A binder for this site had to hold a patch of small, mostly nonpolar side chains, a tryptophan and a loop offering little but backbone, with charged residues nearby. The chemical problem was to cover that surface while finding partners for its polar groups. The target was a WYL domain-containing protein from Streptomyces. All structures and binding effects here were computed rather than measured, and may be mistaken.

Target sequence: MLSVLAAACRDHEIVTFGYATRRGAPGSRRVEPHSLVPAAGRWYLVAHDTRANDWRIYRLDRMTGPAPTGHRVPARTLPAPDPAAFVATKIATAPARYRAVATVHAPAVAVLARTQGLPERVIPIDEATCTVDLSGGSLARIAQLVVALAADYTLDADPEVVGYLRAAAERTLRRTQPVGDSRPEPGHGDVNG

Starting binder, 63 residues: MTEEEREKRQARKYYRELKRYRRQLREFLRLIGGRHPDLRRMAERELRRTERLMRSAERFLRR

Structure prediction before any mutation:
């Protein structure tokens, strides 16, 4: 796959491929390839999509059957200083319904293992700390990932995410009390347990 | 399977993916040669990061 796309980028040759998105069935794409860019453990194709008439990035691990068309076109100017900058901007500005980023007191490899997440979402700070981008379309899934961190963290997230996490934590505390042990509702002071 | 065993299993999977990515980065650097200095710098940074993560994974798996 990498060498086929690299040759198409070099030769300015239109390529077709199947492409899986998060929300839809796989669809065929027809693009003017520009550059291959490795970023955060993933490969991206920078290309001009002929149907959308716009620049896009495509993850290689979501592609099926990339095929050159034999149709070469004049090189198209990228609307960015370089392809690496274009990819970085697209990743950083990708829309997610709920934003959540954690700074975690655990090694990046442990966080990846615990969350079974994407390598591009985890950035090491040092051997013992990292950041993880937990952003997504499901509050329940974000909450699962936060619990899975199993380490101290600080969270920079949308108020809806914070509210969901606090409500889930409160419910957990209420529902894991020993049988036959009920605490009165807290007033303005401390409650003995 | 214990929680620790499950974590180590996932870390081994991740380590194999890092090895594949390192191999691909080395191939990419060879393919572009001296061309595309911005992409070369990016791929070299990715390679150093990948190698650092591989060492971290090795230490984690030895615990």
């Amino acid at each position: 796959m990498l060498s086929v796309l690299a040759a198409a980028c070099r030769d300015h040759e239109i390529v077709t491929f199947g492409y899986a998105t998060r929300r839809g069935a796989p669809g065929s794409r027809r693009v003017e390839p520009h550059s291959l860019v490795p970023a955060a453990g993933r490969w991206y194709l920078v290309a001009h999509d002929t149907r959308a008439n716009d620049w896009r990035i495509y993850r290689l691990d979501r592609m099926t059957g990339p095929a050159p068309t034999g149709h070469r076109v004049p090189a198209r100017t990228l609307p960015a200083p370089d392809p690496a900058a274009f990819v970085a901007t697209k990743i950083a500005t990708a829309p997610a319904r709920y934003r959540a980023v954690a700074t975690v007191h655990a090694p990046a490899v442990a966080v990846l293992a615990r969350t079974q997440g994407l390598p591009e979402r985890v950035i090491p700070i040092d051997e013992a700390t990292c950041t993880v981008d937990l952003s997504g379309g499901s509050l329940a899934r974000i909450a699962q990932l936060v619990v899975a961190l199993a380490a101290d963290y600080t969270l920079d997230a949308d108020p809806e995410v914070v509210g969901y996490l606090r409500a889930a934590a409160e419910r957990t505390l209420r529902r894991t009390q020993p049988v036959g042990d009920s605490r009165p509702e807290p007033g303005h002071g401390d409650v003995n347990g | 399977m214990t929680e620790e065993e499950r974590e180590k299993r996932q870390a081994r999977k991740y380590y194999r993916e890092l090895k594949r990515y390192r191999r691909q980065l080395r191939e990419f650097l060879r393919l572009i040669g001296g061309r595309h200095p911005d992409l070369r710098r990016m791929a070299e940074r990715e390679l150093r990061r990948t190698e650092r993560l591989m060492r971290s994974a090795e230490r984690f798996l030895r615990r």

The starting minibinder laid two helices across the target. From the first, Tyr21, Gln24, Leu25 and Phe28 gathered around the target's Trp43; from the second, Glu46 met the target's stretch from Pro38 to Gly41. Both helices also reached a region spanning the target's Val109 to Glu127. Every replacement was made in the binder, and each mutant was compared with the reference, the best design up to that point.

With E46Q, the binder was expected to bind less tightly. Glu46 had rested against the target's Pro38 and Ala39 and hydrogen-bonded to the backbone of Ala40 and Gly41. The mutant could not be placed reliably. Glutamine keeps the shape but drops the charge, suggesting that this backbone preferred a carboxylate.

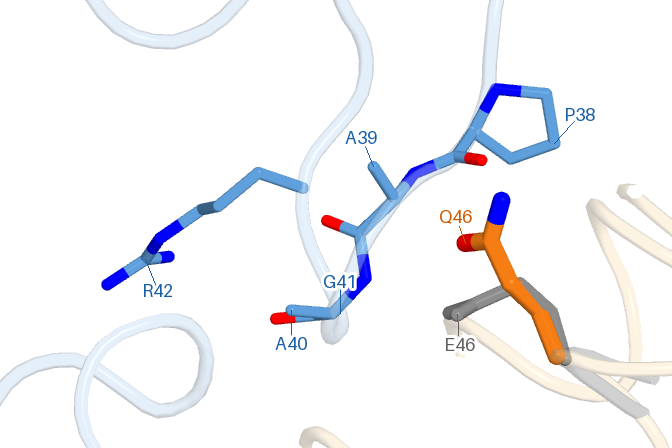
E46Q laid onto the earlier pose near target Pro38 to Arg42, with the old side chain gray, the new one orange and target residues blue. Only one of the repeated predictions is pictured each time, with dashes for its possible hydrogen bonds; the description keeps to bonds found in a majority of the models.

The mutant carrying Q24R and R49K was predicted to associate less readily than the reference. Gln24 had touched and hydrogen-bonded to the target's Trp43, while Arg49, on the second helix, had bonded to the backbone of the target's Val122. No dependable pose emerged. Either bond might have been disturbed, and the two effects could not be separated.

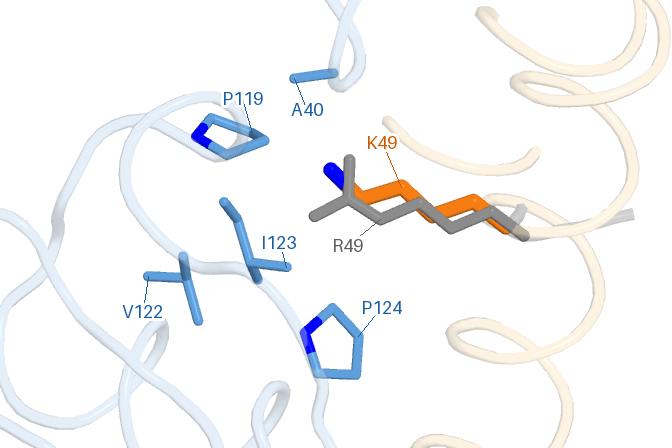
R49K laid onto the earlier pose near target Ala40, Pro119 and Val122 to Pro124.

Owing to E7W, the modelled complex weakened. Glu7, early in the first helix, had formed a salt bridge with the target's Arg114. Tryptophan cannot supply that charge pairing, a plausible cause, although the mutant's placement was too uncertain to confirm it.

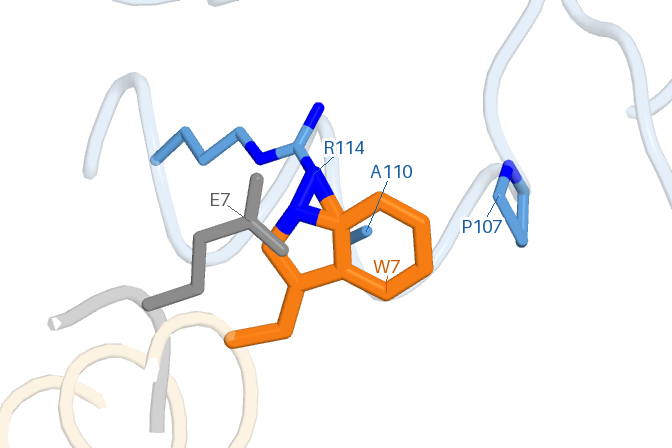
E7W with target Pro107, Ala110 and Arg114.

For predicted binding, E46H was detrimental. The mutant had no trustworthy pose. A shorter, mostly neutral imidazole was probably a poor substitute for the carboxylate that had engaged the target's Ala40 and Gly41 backbone.

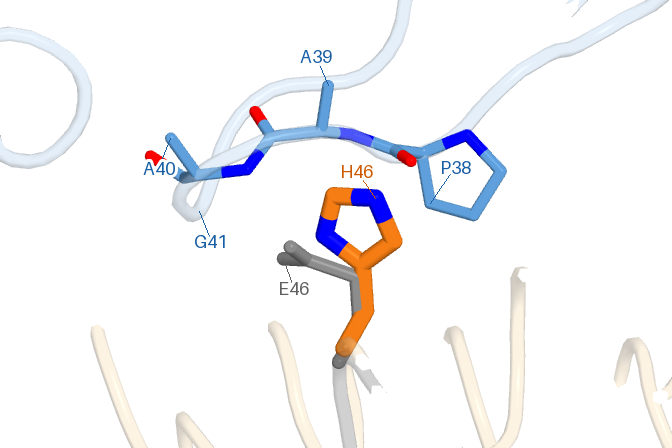
E46H laid onto the earlier pose beside target Pro38 to Gly41.

With E7Q and Y21E, the binder was expected to bind less tightly. The first replacement removed the charge facing the target's Arg114. The second removed a ring that had covered the target's Pro38, Gly41 and Trp43, and with it the tyrosine's hydrogen bond to the Gly41 backbone. The pose became uncertain, and either loss could have been responsible.

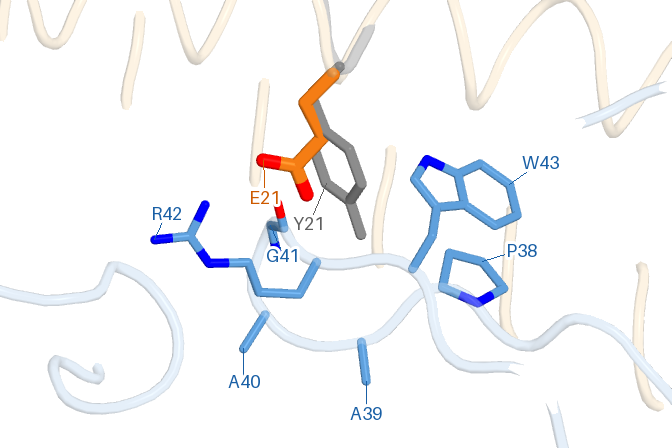
Y21E laid onto the earlier pose beside target Pro38 to Trp43.

The S56N mutant was computed to associate more readily than the reference. Ser56, late in the second helix, had only grazed the target's Val109, and asparagine made no consistent contact. The binder's Arg49 also lost its bond to the target's Val122. The contacts did not explain the gain, but S56N was carried forward in the new reference.

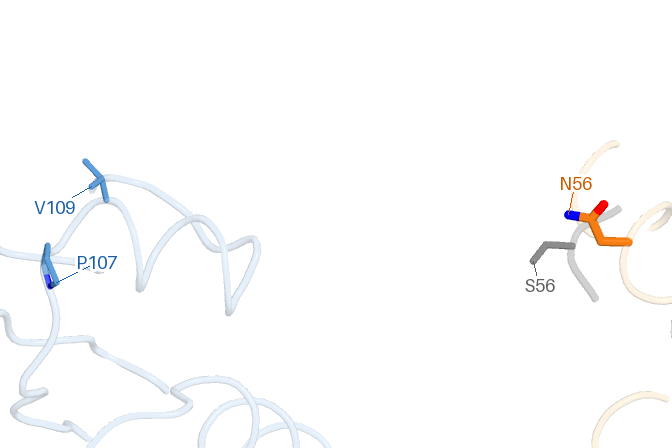
S56N near target Pro107 and Val109.

Owing to M42L, the predicted complex strengthened greatly. On the second helix, Met42 had lain against the target's Val37 and Ala84, whereas leucine met Pro38. The binder's Tyr21 gained contact with the target's Arg42, though the binder's Arg35 came near the like-charged Arg10 of the target. A branched, less flexible side chain may have seated the helix better on this nonpolar patch. This mutant became the reference.

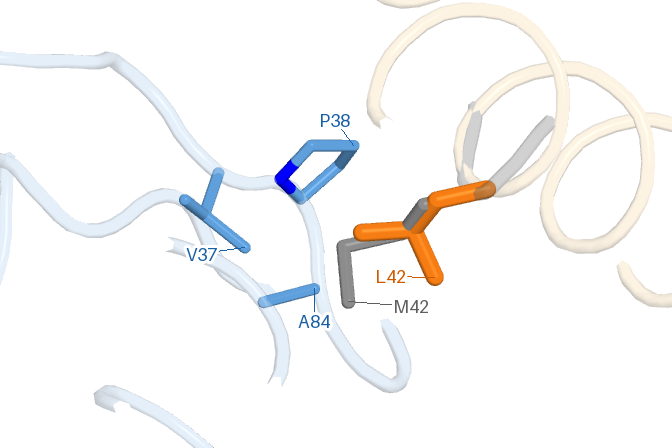
M42L with target Val37, Pro38 and Ala84, the old binder laid onto the new pose.

As far as modelled binding went, F28L was severely detrimental. Phe28 had covered the target's Leu36 and Trp43, and without it no reliable pose was found. Leucine is also hydrophobic, so the position apparently needed the reach or flat face of an aromatic ring.

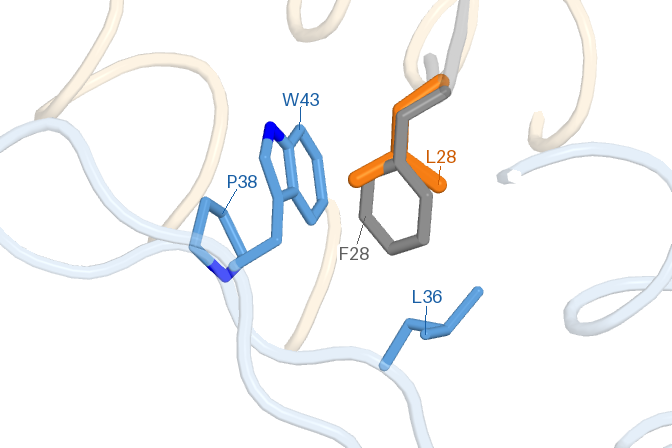
F28L laid onto the earlier pose near target Leu36, Pro38 and Trp43.

With Q24K and E27D, the binder was expected to bind far less tightly. Gln24 had touched the target's Leu2 and hydrogen-bonded to Trp43, while Glu27 had merely brushed Leu2 and Ser3. The mutant's position was unresolved. Lysine, like arginine, cannot accept a hydrogen bond from an indole NH, which may have mattered, but neither had been tried alone at position 24.

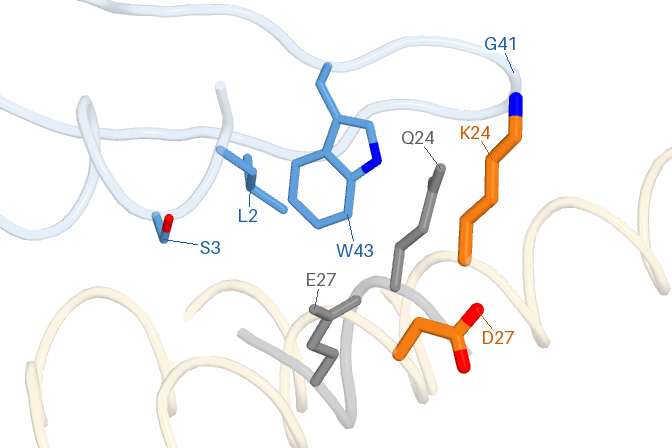
Q24K and E27D with target Leu2, Ser3, Gly41 and Trp43.

The mutant with F28S and L39A was predicted to associate much less readily than the reference. Both replacements removed nonpolar bulk, from Phe28 over the target's Leu36 and Trp43 and from Leu39 against its Pro83. No credible pose remained. Given F28L, losing the ring might have been enough, so the importance of the binder's Leu39 stayed open.

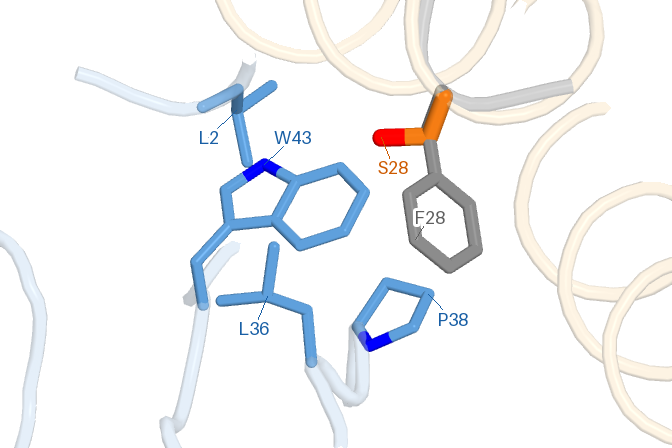
F28S laid onto the earlier pose near target Leu2, Leu36, Pro38 and Trp43.

Owing to Q10L, the computed complex weakened. By this stage Gln10, in the first helix, only skimmed the target's Ala113 and Arg114, and leucine found no lasting partner. The binder's Tyr21 lost contact with the target's Arg42, hinting at a shifted pose, but the local contacts offered little explanation.

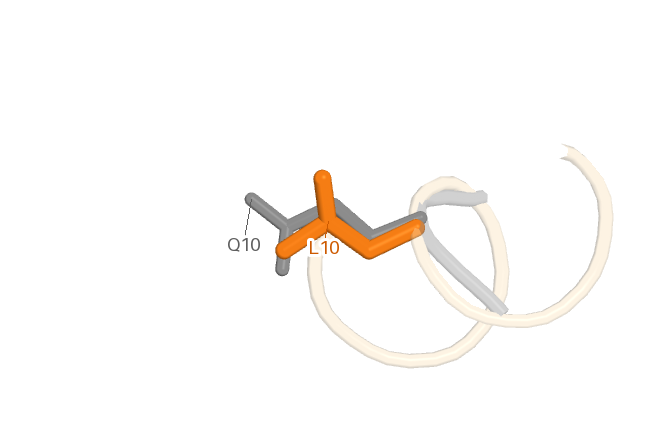
Q10L, with the old binder laid onto the new pose and no target residue close enough to draw.

For predicted binding, Q24E and F28Y together were beneficial. Glu24 kept the contact and hydrogen bond with the target's Trp43, though not the contact with Leu2. Tyr28 still covered the target's Leu36 and Trp43 and added a hydrogen bond to the Leu36 backbone, while the binder's Leu31 gained contact with the target's Ala6. The hydroxyl may have anchored the ring, and the carboxylate may have been a better acceptor for the indole. Neither could be credited alone, and both passed into the new reference.

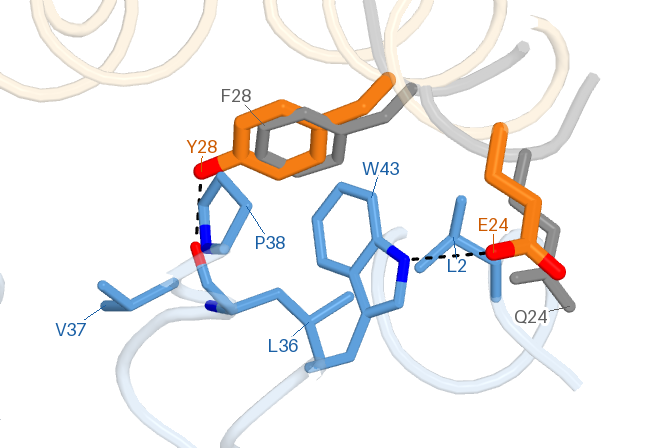
F28Y and Q24E with target Leu2, Leu36 to Pro38 and Trp43.

With Q10P and E46Q, the binder was expected to bind less tightly. Pro10 just reached the target's Ala113, where glutamine had no stable contact, and may have strained the helix. Gln46 only grazed the target's loop, without the bond Glu46 had made to Ala40. The binder's Leu42 met the target's Pro38 as Tyr21 left it, and Tyr21 moved its backbone bond from the target's Gly41 to Arg42. Either replacement could have contributed.

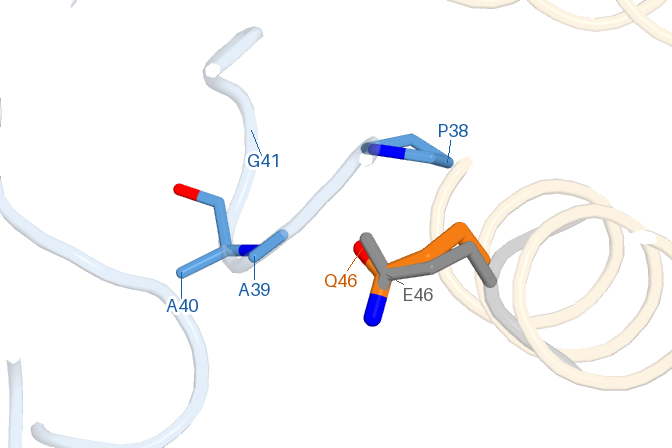
E46Q beside target Pro38 to Gly41.

The mutant combining R35W and E46Q was computed to associate less readily than the reference. Arg35, in the loop between the helices, had been marginally near the target's Arg10; tryptophan removed that charge but found no regular partner. Gln46 here preserved the contacts of Glu46, including the bond to the target's Ala40. The binder's Tyr21 again lost the target's Pro38, while its Leu42 gained that contact and its Glu7 touched the target's Arg114. A neutral amide may have bonded more weakly, though the tryptophan's share was unknown.

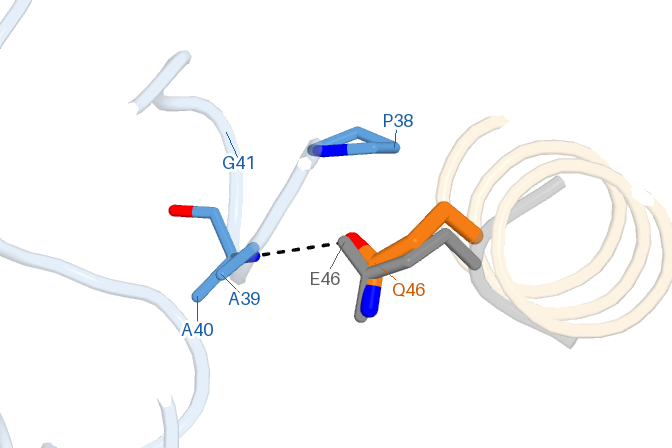
E46Q and the target's Pro38, Ala39, Ala40 and Gly41.

Owing to Y21R, the modelled complex weakened sharply. Arginine lay against the target's Gly41 and Arg42, giving up the tyrosine's contacts with Pro38 and Trp43 and its bond to the Gly41 backbone. New contacts from the binder's Leu39 and Leu42 to the target's Val37 and Pro38, respectively, did not compensate. As with glutamate earlier, a flexible charged chain seemed ill suited to a place filled by a ring.

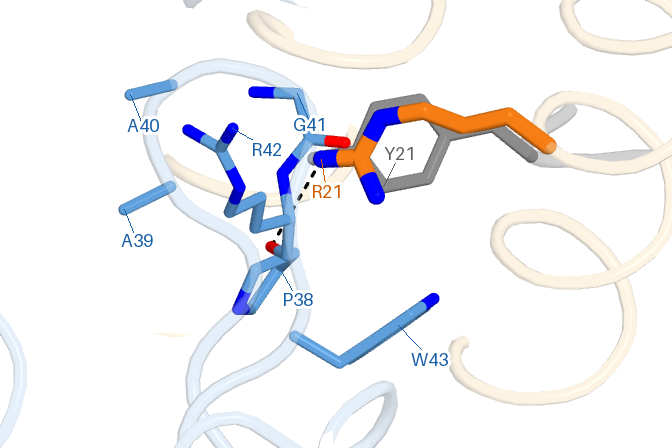
Y21R beside target Pro38 to Trp43.

As far as predicted binding went, L31D was roughly neutral. Leu31, near the end of the first helix, had rested on the target's Ser3 and Ala6. Aspartate made no persistent contact, while the binder's Leu39 picked up the target's Val37. The lost contacts were probably peripheral, and the reference kept its leucine.

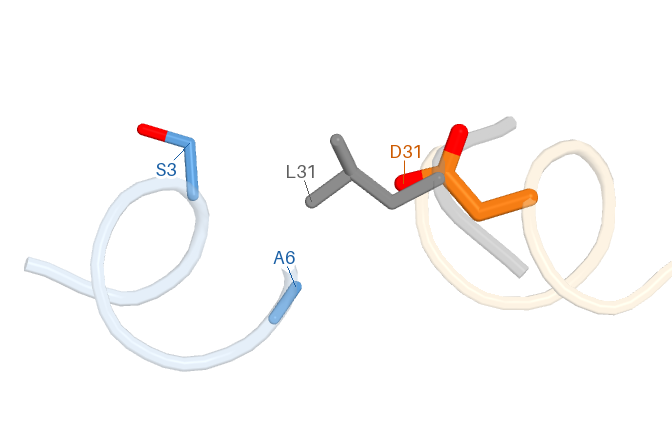
L31D near target Ser3 and Ala6.

With R6M, the binder was expected to bind about as tightly as before. Neither arginine nor methionine at this early position in the first helix engaged the target consistently, which likely explained the indifference. The reference was unchanged.

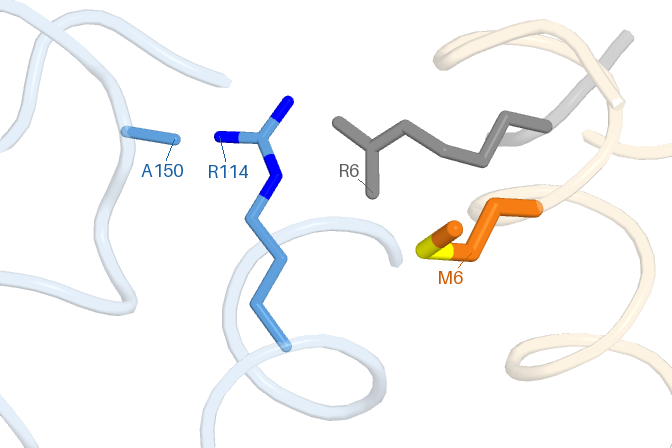
R6M with target Arg114 and Ala150.

The mutant carrying E46Q alone, now on the current reference, was predicted to associate less readily. Glutamine made only glancing contact with the target's Pro38 to Gly41 and lost the bond to Ala40. The binder's Leu39 and Leu42 gained the target's Val37 and Pro38, respectively, but Tyr21 once more left Pro38. With no second replacement involved, this supported the inference that the carboxylate held the loop and helped position its neighbors.

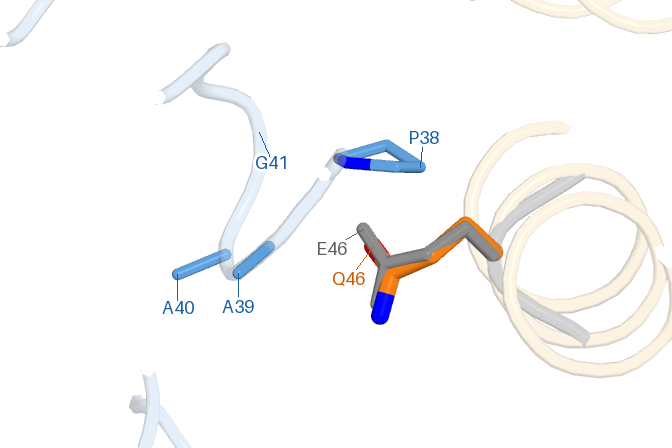
E46Q beside target Pro38 to Gly41, with the old binder laid onto the new pose.

The best design overall carried Q24E, F28Y, M42L and S56N. It was predicted to bind far better than the start, with a confidently modelled interface.

Final binder: MTEEEREKRQARKYYRELKRYRRELREYLRLIGGRHPDLRRLAERELRRTERLMRNAERFLRR

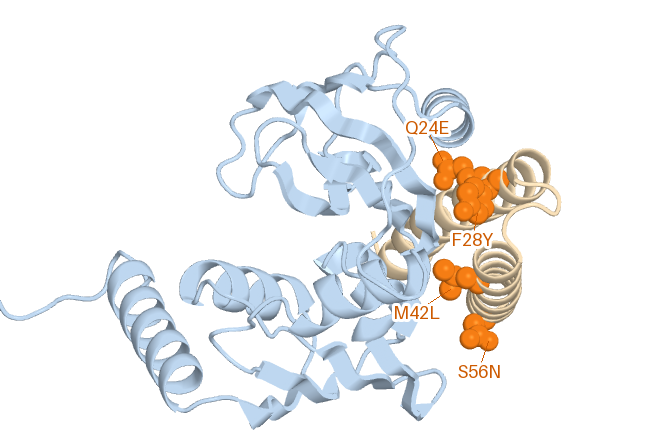
The whole final complex, with the target pale blue, the binder pale orange and side chains that differ from the start as orange spheres.

The predictions favored a compact interface centered on the target's Leu36 to Trp43, with no steady contacts left in the region from Val109 to Glu127. The binder's positions 21 and 28 called for aromatic rings, and tyrosines there both covered nonpolar surface and bonded to the target's backbone at Gly41 and Leu36. Leu25 lay between them against the target's Pro38 and Trp43, although it was never varied. Position 24 appeared to suit a hydrogen-bond acceptor for the target's Trp43, and position 46 a glutamate facing the Ala40 backbone. Leucine was strongly preferred to methionine at binder position 42, even though its contact with the target's Pro38 came and went. The binder's Leu39 covered the target's Pro83 but was not tested alone, and the benefit of Asn56 remained unexplained.

The predictions argued against removing either ring, exchanging Glu46 for glutamine or histidine and, less certainly, placing a positive charge at position 24. Binder positions 6 and 31 tolerated the replacements tried, whereas E7W and Q10L were unfavorable, so lying outside the central patch did not make a position safe to change.